# Reading a Binder Interface on the Antitoxin HigA, One Replacement at a Time

How does a small helical protein hold a surface that is greasy in one spot and charged in the next? The site studied here poses that problem. Nonpolar and aromatic side chains invite burial, but acidic and basic groups sit among them, and each needs a partner of opposite charge or at least no clash. The target is HigA, an antitoxin from Enterobacteriaceae, which in bacteria is paired with the toxin HigB. The binder is a minibinder of 81 residues.

Every structure and every verdict on binding below was computed; none was measured in an experiment.

Target sequence: MTEVYTPPAHPGEALGYELFRRGLSQAEAARLLGISAGILGRIMRETAGIAPTVAHRLELAGVGKAAEWLAMQNAFDLWRASFLNYSDVQPFPPRDVPARDVDRSE

Starting binder sequence: SDDEDEKKEIEKELKELKKEIEAVKKIVESGIDNDELAERVKEAKKAKKKADADNLASVSAFKYLLRQLRTALLQYLAANQ

Modelled complex:
Amino acid sequence: MTEVYTPPAHPGEALGYELFRRGLSQAEAARLLGISAGILGRIMRETAGIAPTVAHRLELAGVGKAAEWLAMQNAFDLWRASFLNYSDVQPFPPRDVPARDVDRSE
Amino acid sequence: SDDEDEKKEIEKELKELKKEIEAVKKIVESGIDNDELAERVKEAKKAKKKADADNLASVSAFKYLLRQLRTALLQYLAANQ
């Protein structure tokens, strides 16, 4: 059986849903969170990410856990970055270096 | 203006999302007997009805609910093959 895969969503989707189900306007939610309505709008339009400070404000407001908001943001950022070109990356050399004489007085 | 261009991009995305909900609705209505999926369709349709370019929370909620519905439908179909 084929396993189902869906790309990670921008956390602005879940944030908008939380506002929608609580009947909060963008202005009311911004006031309660102590952030500008413009910042909130950019998050919901998915043109800005959820910063750690906003994630903490959401948790303090009783909307999810800060770590979960940041995990959604990280998953989205990592997924989006996977479409960029990384052909300029070279592997690091192996770390297996012989032991050397070091001052043991430290 | 930048505001007008941004609104047009949101309207374009909203139009595509409305097409997607209609396609998913057809699949569910084609004979899937699952109360959870039926309830998710109803919730997504409520968000669709409220969605517009000037209400970002309703648009975001519609996207969220549609994503949840699509995931649940695909999981149901995979489990019942």
């Amino acid at each position: 059986m084929t396993e189902v895969y869906t790309p990670p969503a921008h956390p602005g989707e879940a944030l908008g849903y939380e506002l929608f189900r609580r009947g909060l306007s963008q202005a009311e939610a911004a006031r309660l969170l102590g952030i500008s309505a413009g910042i909130l709008g950019r998050i919901m339009r998915e043109t800005a990410g959820i910063a750690p400070t906003v994630a903490h404000r959401l948790e303090l407001a009783g909307v999810g856990k800060a770590a979960e908001w940041l995990a959604m943001q990280n998953a989205f950022d990592l997924w989006r970055a996977s479409f960029l070109n990384y052909s300029d990356v070279q592997p690091f050399p192996p770390r297996d270096v012989p032991a050397r004489d070091v001052d043991r007085s430290e | 203006s930048d505001d007008e261009d941004e609104k047009k991009e949101i309207e374009k995305e909203l139009k595509e999302l409305k097409k997607e909900i209609e396609a998913v609705k057809k699949i569910v209505e084609s004979g899937i007997d699952n109360d959870e999926l039926a309830e998710r369709v109803k919730e997504a349709k409520k968000a669709k009805k409220k969605a517009d370019a000037d209400n970002l929370a309703s648009v975001s909620a519609f996207k969220y609910l549609l994503r949840q519905l699509r995931t649940a439908l695909l999981q149901y179909l995979a489990a019942n093959q």

On the target, Leu19, Phe20 and Met44 offer nonpolar surface, Tyr17 adds an aromatic ring, and Gly16 and Gly41 leave room for close approach. Glu13 and Glu46 carry negative charge, and Arg45 carries positive charge. Val4 and Thr6 lie in a loop at the edge. The binder meets this surface mostly with its third helix, helped by a few residues from the first two. All replacements below are in the binder, and each variant is compared with the working design, meaning the best one so far.

## 1. Lys46Ala with Ser60Val

The Lys46Ala and Ser60Val change was predicted to help, and by a large margin, so both replacements entered the working design. Lys46, on helix 2, had no steady target contact, and neither did Ala46. On helix 3, Ser60 had packed on the target's Gly16 and hydrogen-bonded to the backbone of Met44. Val60 gave up that bond but packed on Glu13, Gly16 and Met44. The gain may reflect a nonpolar side chain suiting this spot better than a small polar one, though this variant alone could not divide the credit.

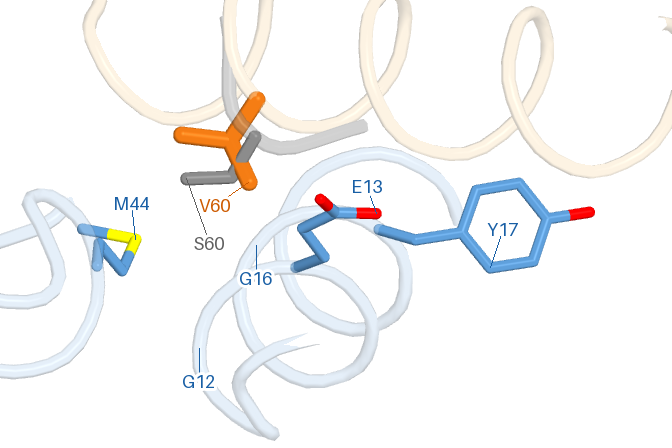
Close-up of Ser60Val, with the old side chain in gray, the new one in orange, and target residues Gly12, Glu13, Gly16, Tyr17 and Met44 in blue. Here and below, any dashes link polar atoms that lie close in one sampled model; the discussion ignores those that don't recur across predictions.

## 2. Tyr64Leu

Note on Tyr64Leu: it was predicted to weaken affinity for the target severely, and the working design kept its tyrosine. Tyr64, on helix 3, packed on the target's Glu13, Ala14 and Tyr17. Leu64 still reached Glu13 and Tyr17 but lost Ala14, and the neighboring Lys63 lost its salt bridge with Glu13. Leucine is nonpolar but has no aromatic ring, which may be what this position missed.

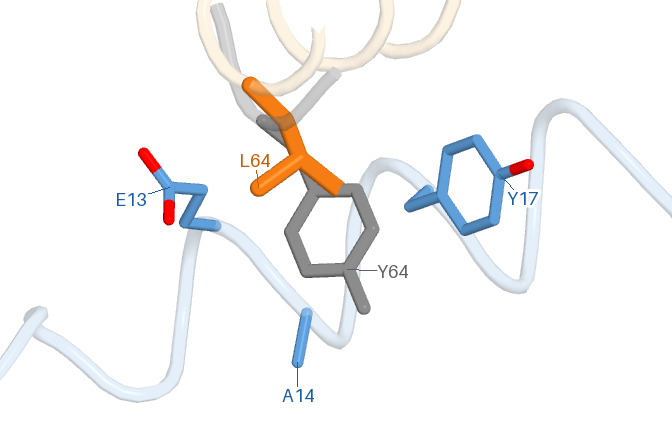
Close-up of Tyr64Leu beside target residues Glu13, Ala14 and Tyr17.

## 3. Glu6Lys with Leu65Phe

Entry for Glu6Lys with Leu65Phe: relative to the working design, predicted binding deteriorated greatly, and neither replacement was kept. Glu6, on helix 1, had formed a salt bridge with the target's Arg45. Lys6 put a second positive charge near that arginine, a likely source of repulsion. On helix 3, residue 65 packed on the target's Tyr17 both as leucine and as phenylalanine. The charge reversal is the more obvious suspect, but the two replacements were not tested apart.

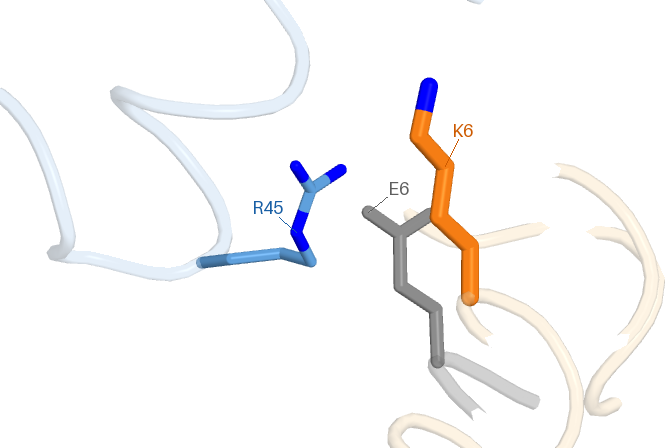
Close-up of Glu6Lys beside target residue Arg45.

## 4. Val60Ser

The Val60Ser change was predicted to hurt, and badly, so Val60 stayed. This variant restored the original serine while leaving Ala46 in place, which isolates position 60. Val60 had packed on the target's Glu13, Gly16 and Met44. The model of the serine variant was too uncertain for its contacts to be read, so they cannot explain the loss. The comparison still suggests that valine mattered to the large gain in the first variant, whatever Lys46Ala did.

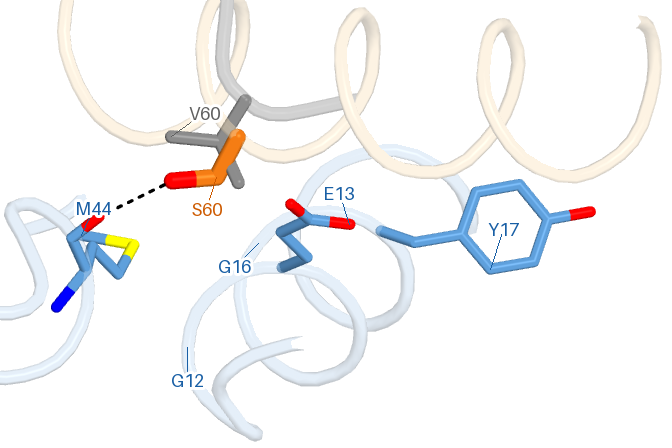
Close-up of Val60Ser beside target residues Gly12, Glu13, Gly16, Tyr17 and Met44.

## 5. Lys63Arg

Note on Lys63Arg: it was predicted to weaken affinity for the target by a wide margin, and lysine was retained. Lys63, on helix 3, packed on the target's Glu13 and formed salt bridges with Glu13 and Glu46. Arg63 kept both salt bridges, so charge alone does not account for the result. Nearby, Val60 lost its packing on Met44 and Tyr64 lost its packing on Ala14. Arginine's bulkier head group may have disturbed these neighbors.

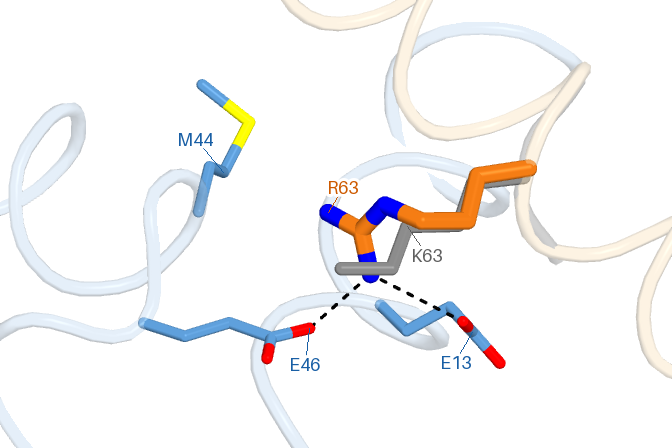
Close-up of Lys63Arg beside target residues Glu13, Met44 and Glu46.

## 6. Tyr64Phe with Gln75Arg

Entry for Tyr64Phe with Gln75Arg: relative to the working design, predicted binding persisted essentially unchanged, and the pair was not adopted. Phe64 packed on the target's Glu13, Ala14 and Tyr17, just as Tyr64 had. Farther along helix 3, Gln75 had only grazed Val4, whereas Arg75 packed on it. Lys63 lost its salt bridge with Glu13. Phenylalanine keeps the ring and drops the hydroxyl, so the ring may be the part that counts, although a second replacement was present and could have masked a small effect.

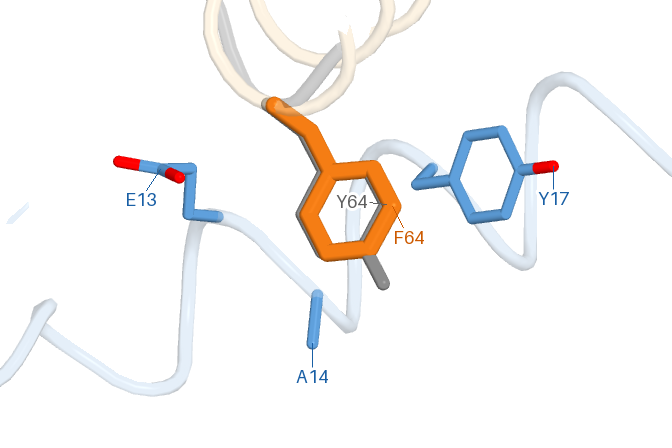
Close-up of Tyr64Phe beside target residues Glu13, Ala14 and Tyr17.

## 7. Lys7Arg

The Lys7Arg change was predicted to do almost nothing, and the working design went on with lysine. Position 7 is on helix 1, and neither side chain made a steady contact with the target. Swapping one positive charge for another away from the interface would be expected to matter little.

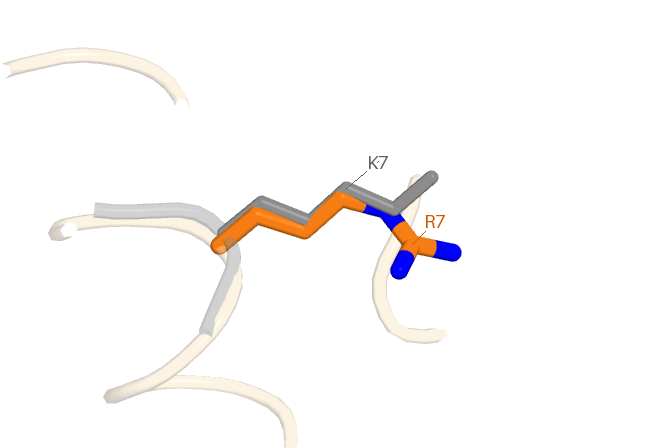
Close-up of Lys7Arg, with no target residue near enough to be drawn.

## 8. Ala78Thr

Note on Ala78Thr: it was predicted to leave affinity for the target about as it was, and alanine remained. Ala78, near the end of helix 3, packed on the target's Thr2. Thr78 packed on Thr2 and also on Val4. The added contact brought no clear predicted benefit, perhaps because this is the margin of the interface.

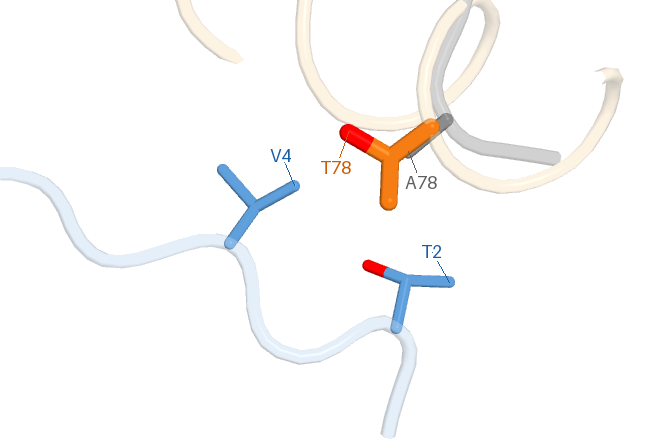
Close-up of Ala78Thr beside target residues Thr2 and Val4.

## 9. Ala57Ile

Entry for Ala57Ile: relative to the working design, predicted binding improved clearly, and Ile57 was carried forward. Ala57, at the start of helix 3, had made only marginal contact with the target's Gly16, Leu19, Phe20 and Met44. Ile57 packed firmly on Leu19, Phe20, Ser25, Gln26 and Met44, while Ser58 lost its packing on Phe20. A larger nonpolar side chain probably covers this largely greasy patch better than alanine's single methyl group.

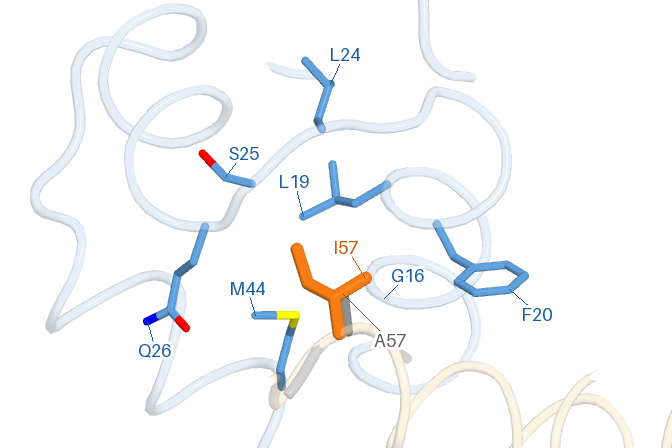
Close-up of Ala57Ile beside target residues Gly16, Leu19, Phe20, Leu24, Ser25, Gln26 and Met44.

## 10. Val60Thr with Gln75Asn

The Val60Thr and Gln75Asn change was predicted to hurt a great deal, and both original residues stayed. Thr60 still packed on the target's Glu13 and Gly16 but no longer on Met44. Asn75, shorter than glutamine, left only a faint contact with Val4 where Gln75 had packed. Threonine is close to valine in size but brings a hydroxyl, which may suit the surroundings of Met44 poorly. How much of the loss belongs to each replacement is unknown.

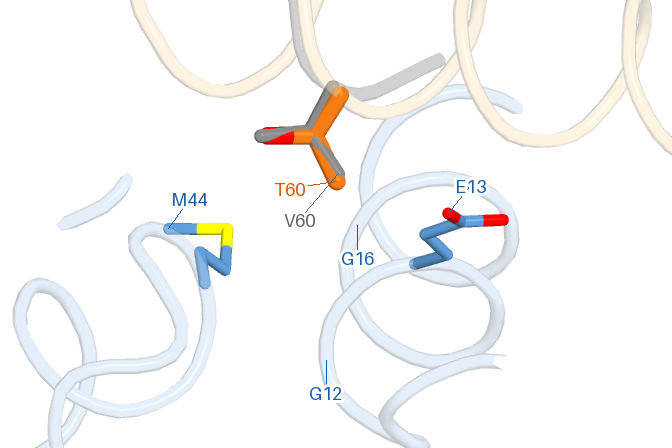
Close-up of Val60Thr beside target residues Gly12, Glu13, Gly16 and Met44.

## 11. Tyr64Asn

Note on Tyr64Asn: it was predicted to weaken affinity for the target, and the working design kept Tyr64. Asn64 gained a hydrogen bond to the target's Glu13 and still packed on Glu13 and Tyr17, but lost Ala14. Ala61 lost its packing on Tyr17, and Lys63 its salt bridge with Glu13. The new hydrogen bond apparently did not make up for losing the aromatic ring.

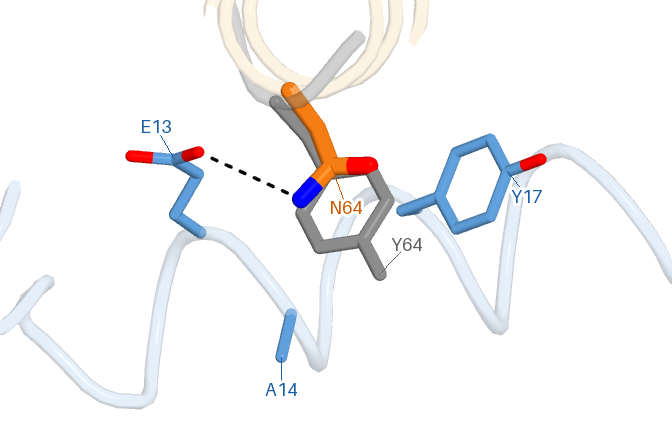
Close-up of Tyr64Asn beside target residues Glu13, Ala14 and Tyr17.

## 12. Arg67Glu

Entry for Arg67Glu: relative to the working design, predicted binding deteriorated drastically, and arginine was retained. Arg67, on helix 3, packed on the target's Ala9 and Glu13 and formed a salt bridge with Glu13. Glu67 kept only a slight contact with Glu13. The likely reason is charge: an attraction was replaced by two negative groups facing each other.

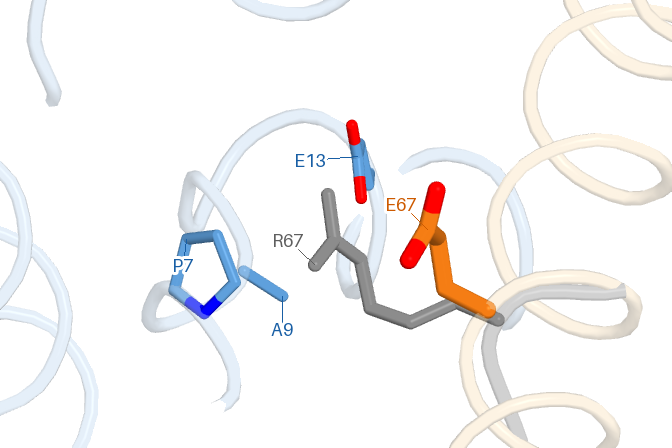
Close-up of Arg67Glu beside target residues Pro7, Ala9 and Glu13.

## 13. Ile57Ser

The Ile57Ser change was predicted to hurt severely, and Ile57 stayed in place. Isoleucine had packed on the target's Leu19, Phe20, Ser25, Gln26 and Met44. Ser57 made only weak contact with Gly16, Leu19, Phe20 and Leu24, although Ser58 regained its packing on Phe20. A small polar side chain probably leaves this nonpolar surface poorly covered, which agrees with the gain seen when alanine gave way to isoleucine.

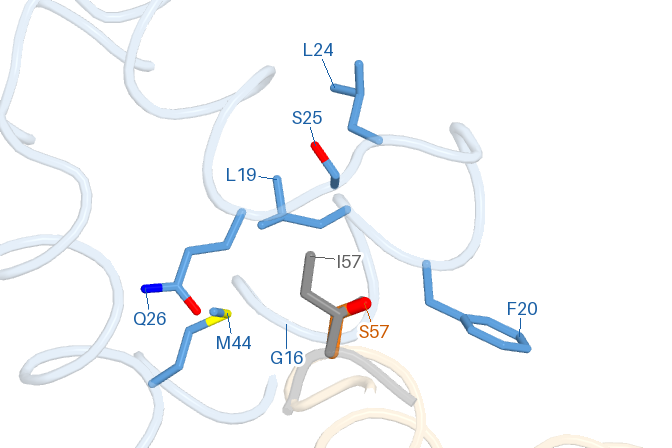
Close-up of Ile57Ser beside target residues Gly16, Leu19, Phe20, Leu24, Ser25, Gln26 and Met44.

## 14. Thr71Ile

Note on Thr71Ile: it was predicted to leave affinity for the target much as it was, and threonine remained. Thr71, on helix 3, had touched the target's Thr6 only lightly, whereas Ile71 packed on it. One firmer contact with a single polar loop residue may simply be worth little.

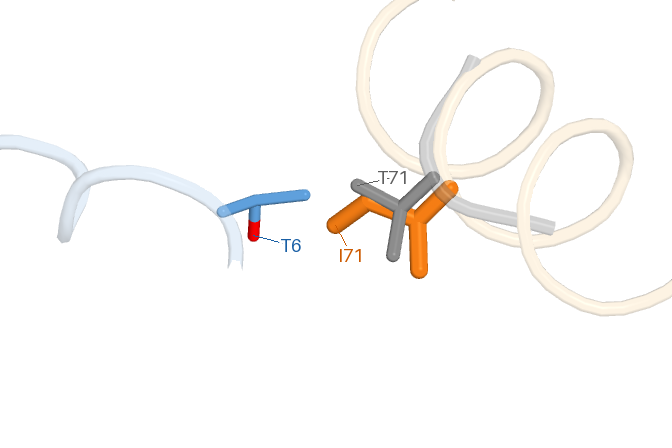
Close-up of Thr71Ile beside target residue Thr6.

## 15. Ala61Asp

Entry for Ala61Asp: relative to the working design, predicted binding deteriorated dramatically, and alanine was kept. Ala61, on helix 3, packed on the target's Tyr17 and Phe20. The aspartate variant gave no model reliable enough to show what replaced those contacts. A plausible reason is that a charged side chain is costly to place against two aromatic rings.

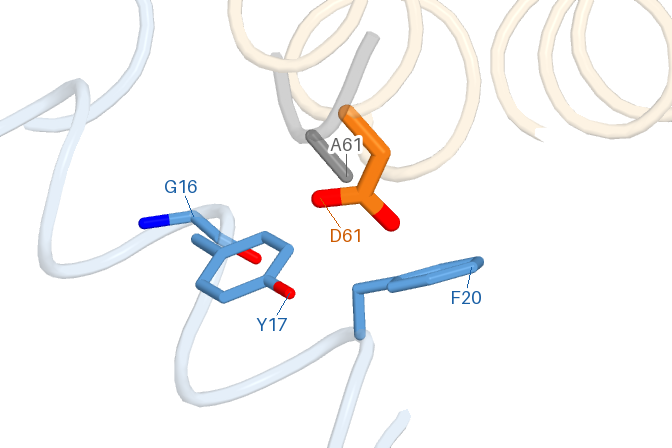
Close-up of Ala61Asp beside target residues Gly16, Tyr17 and Phe20.

## 16. Tyr64His with Thr71Ile

The Tyr64His and Thr71Ile change was predicted to do next to nothing, and neither replacement was taken up. His64 hydrogen-bonded to the target's Glu13 and packed on Glu13 and Tyr17, but not on Ala14. Ile71 again packed on Thr6. Ala61 lost its packing on Tyr17, and Lys63 its salt bridge with Glu13. Since Thr71Ile alone had also been roughly neutral, histidine, another aromatic residue, seems to be tolerated at position 64.

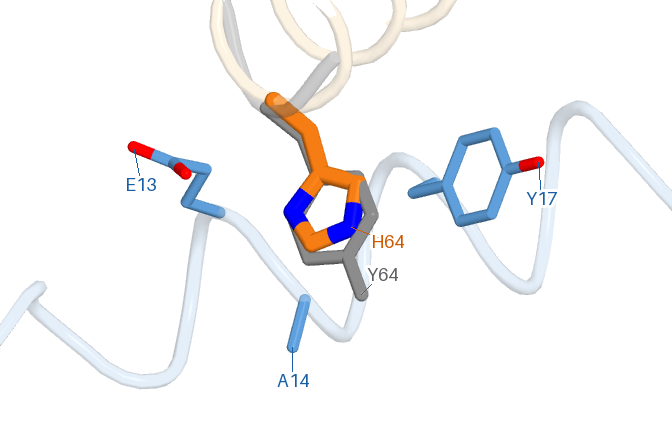
Close-up of Tyr64His beside target residues Glu13, Ala14 and Tyr17.

## 17. Glu6Tyr

Note on Glu6Tyr: it was predicted to weaken affinity for the target profoundly, and Glu6 was retained. Tyr6 still packed on the target's Arg45 but could not form glutamate's salt bridge. The binder's Asp3 picked up a salt bridge with Arg45 instead, while Leu56 lost its packing on Gly41 and Arg67 its packing on Glu13. The result is consistent with a need for negative charge at position 6 itself.

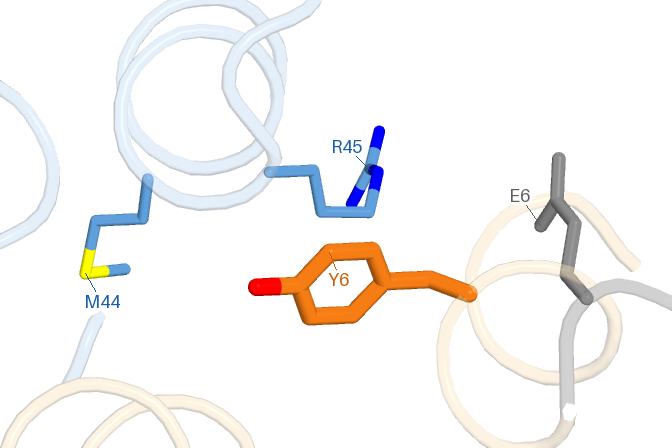
Close-up of Glu6Tyr beside target residues Met44 and Arg45, with the old binder laid onto the new pose.

## 18. Ile57Val with Tyr64Arg

Entry for Ile57Val with Tyr64Arg: relative to the working design, predicted binding deteriorated, and both original residues stayed. Val57, slightly smaller than isoleucine, kept Leu19, Phe20, Gln26 and Met44 on the target but lost Ser25. Arg64 packed on Glu13, Ala14 and Tyr17 and added a salt bridge with Glu13, while Lys63 lost its own. The missing ring at position 64 and the trimmed side chain at position 57 could each have contributed; this variant does not separate them.

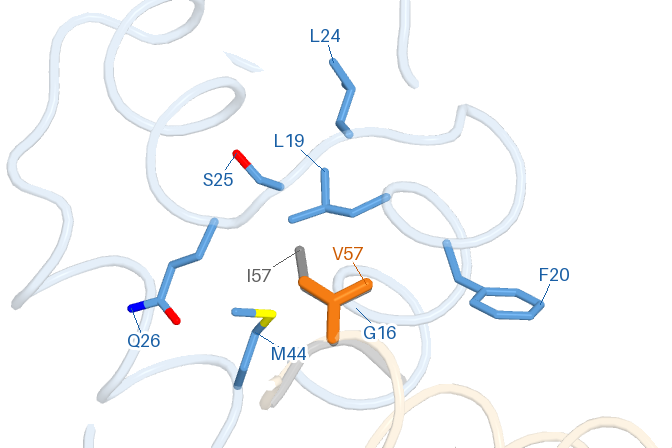
Close-up of Ile57Val beside target residues Gly16, Leu19, Phe20, Leu24, Ser25, Gln26 and Met44.

## The design that remained

The best design overall carried Lys46Ala, Ser60Val and Ala57Ile, and its predicted binding was far better than that of the starting binder.

Final binder sequence: SDDEDEKKEIEKELKELKKEIEAVKKIVESGIDNDELAERVKEAKAAKKKADADNLISVVAFKYLLRQLRTALLQYLAANQ

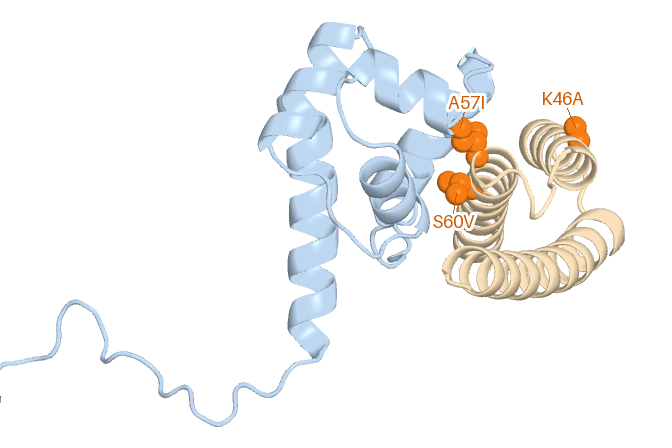
The whole final complex, with the target in pale blue, the binder in pale orange, and the side chains that differ from the start (Ala46, Ile57 and Val60) as orange spheres.

## What this target wants from a binder

The predictions favor a third helix that presents nonpolar side chains at its center and well-placed charges around them. Position 57 favors a sizable nonpolar residue against the target's Leu19, Phe20 and Met44: isoleucine was preferred to alanine, and serine was very poor. Valine's standing there is unsettled, because it was tested only alongside Tyr64Arg. Position 60 favors valine near Gly16 and Met44. Serine was much worse, and threonine appeared in a much weaker variant that also changed position 75. Position 61 favors small, uncharged alanine beside Tyr17 and Phe20, with aspartate best avoided.

Position 64 favors an aromatic ring near Tyr17. Leucine and asparagine each cost predicted affinity, while phenylalanine and histidine held level, though each came with a second replacement. Extra polar contacts with Glu13 did not rescue the variants lacking a ring.

Charge must match its surroundings. Arg67 suits Glu13, and reversing its charge was very costly. Glu6 suits Arg45: tyrosine was much worse, and lysine was part of another poor variant. Lys63 serves Glu13 and Glu46, and even arginine, with the same charge, was strongly disfavored, so the shape of the side chain seems to matter as well.

Positions 7, 71 and 78 tolerated the single replacements tried, which makes them less promising places to seek large gains. The benefit of Lys46Ala remains unknown, since it was never tested alone. The broader lesson is that a new contact is not automatically a gain. What the predictions reward is the right kind of side chain at the positions that carry the interface.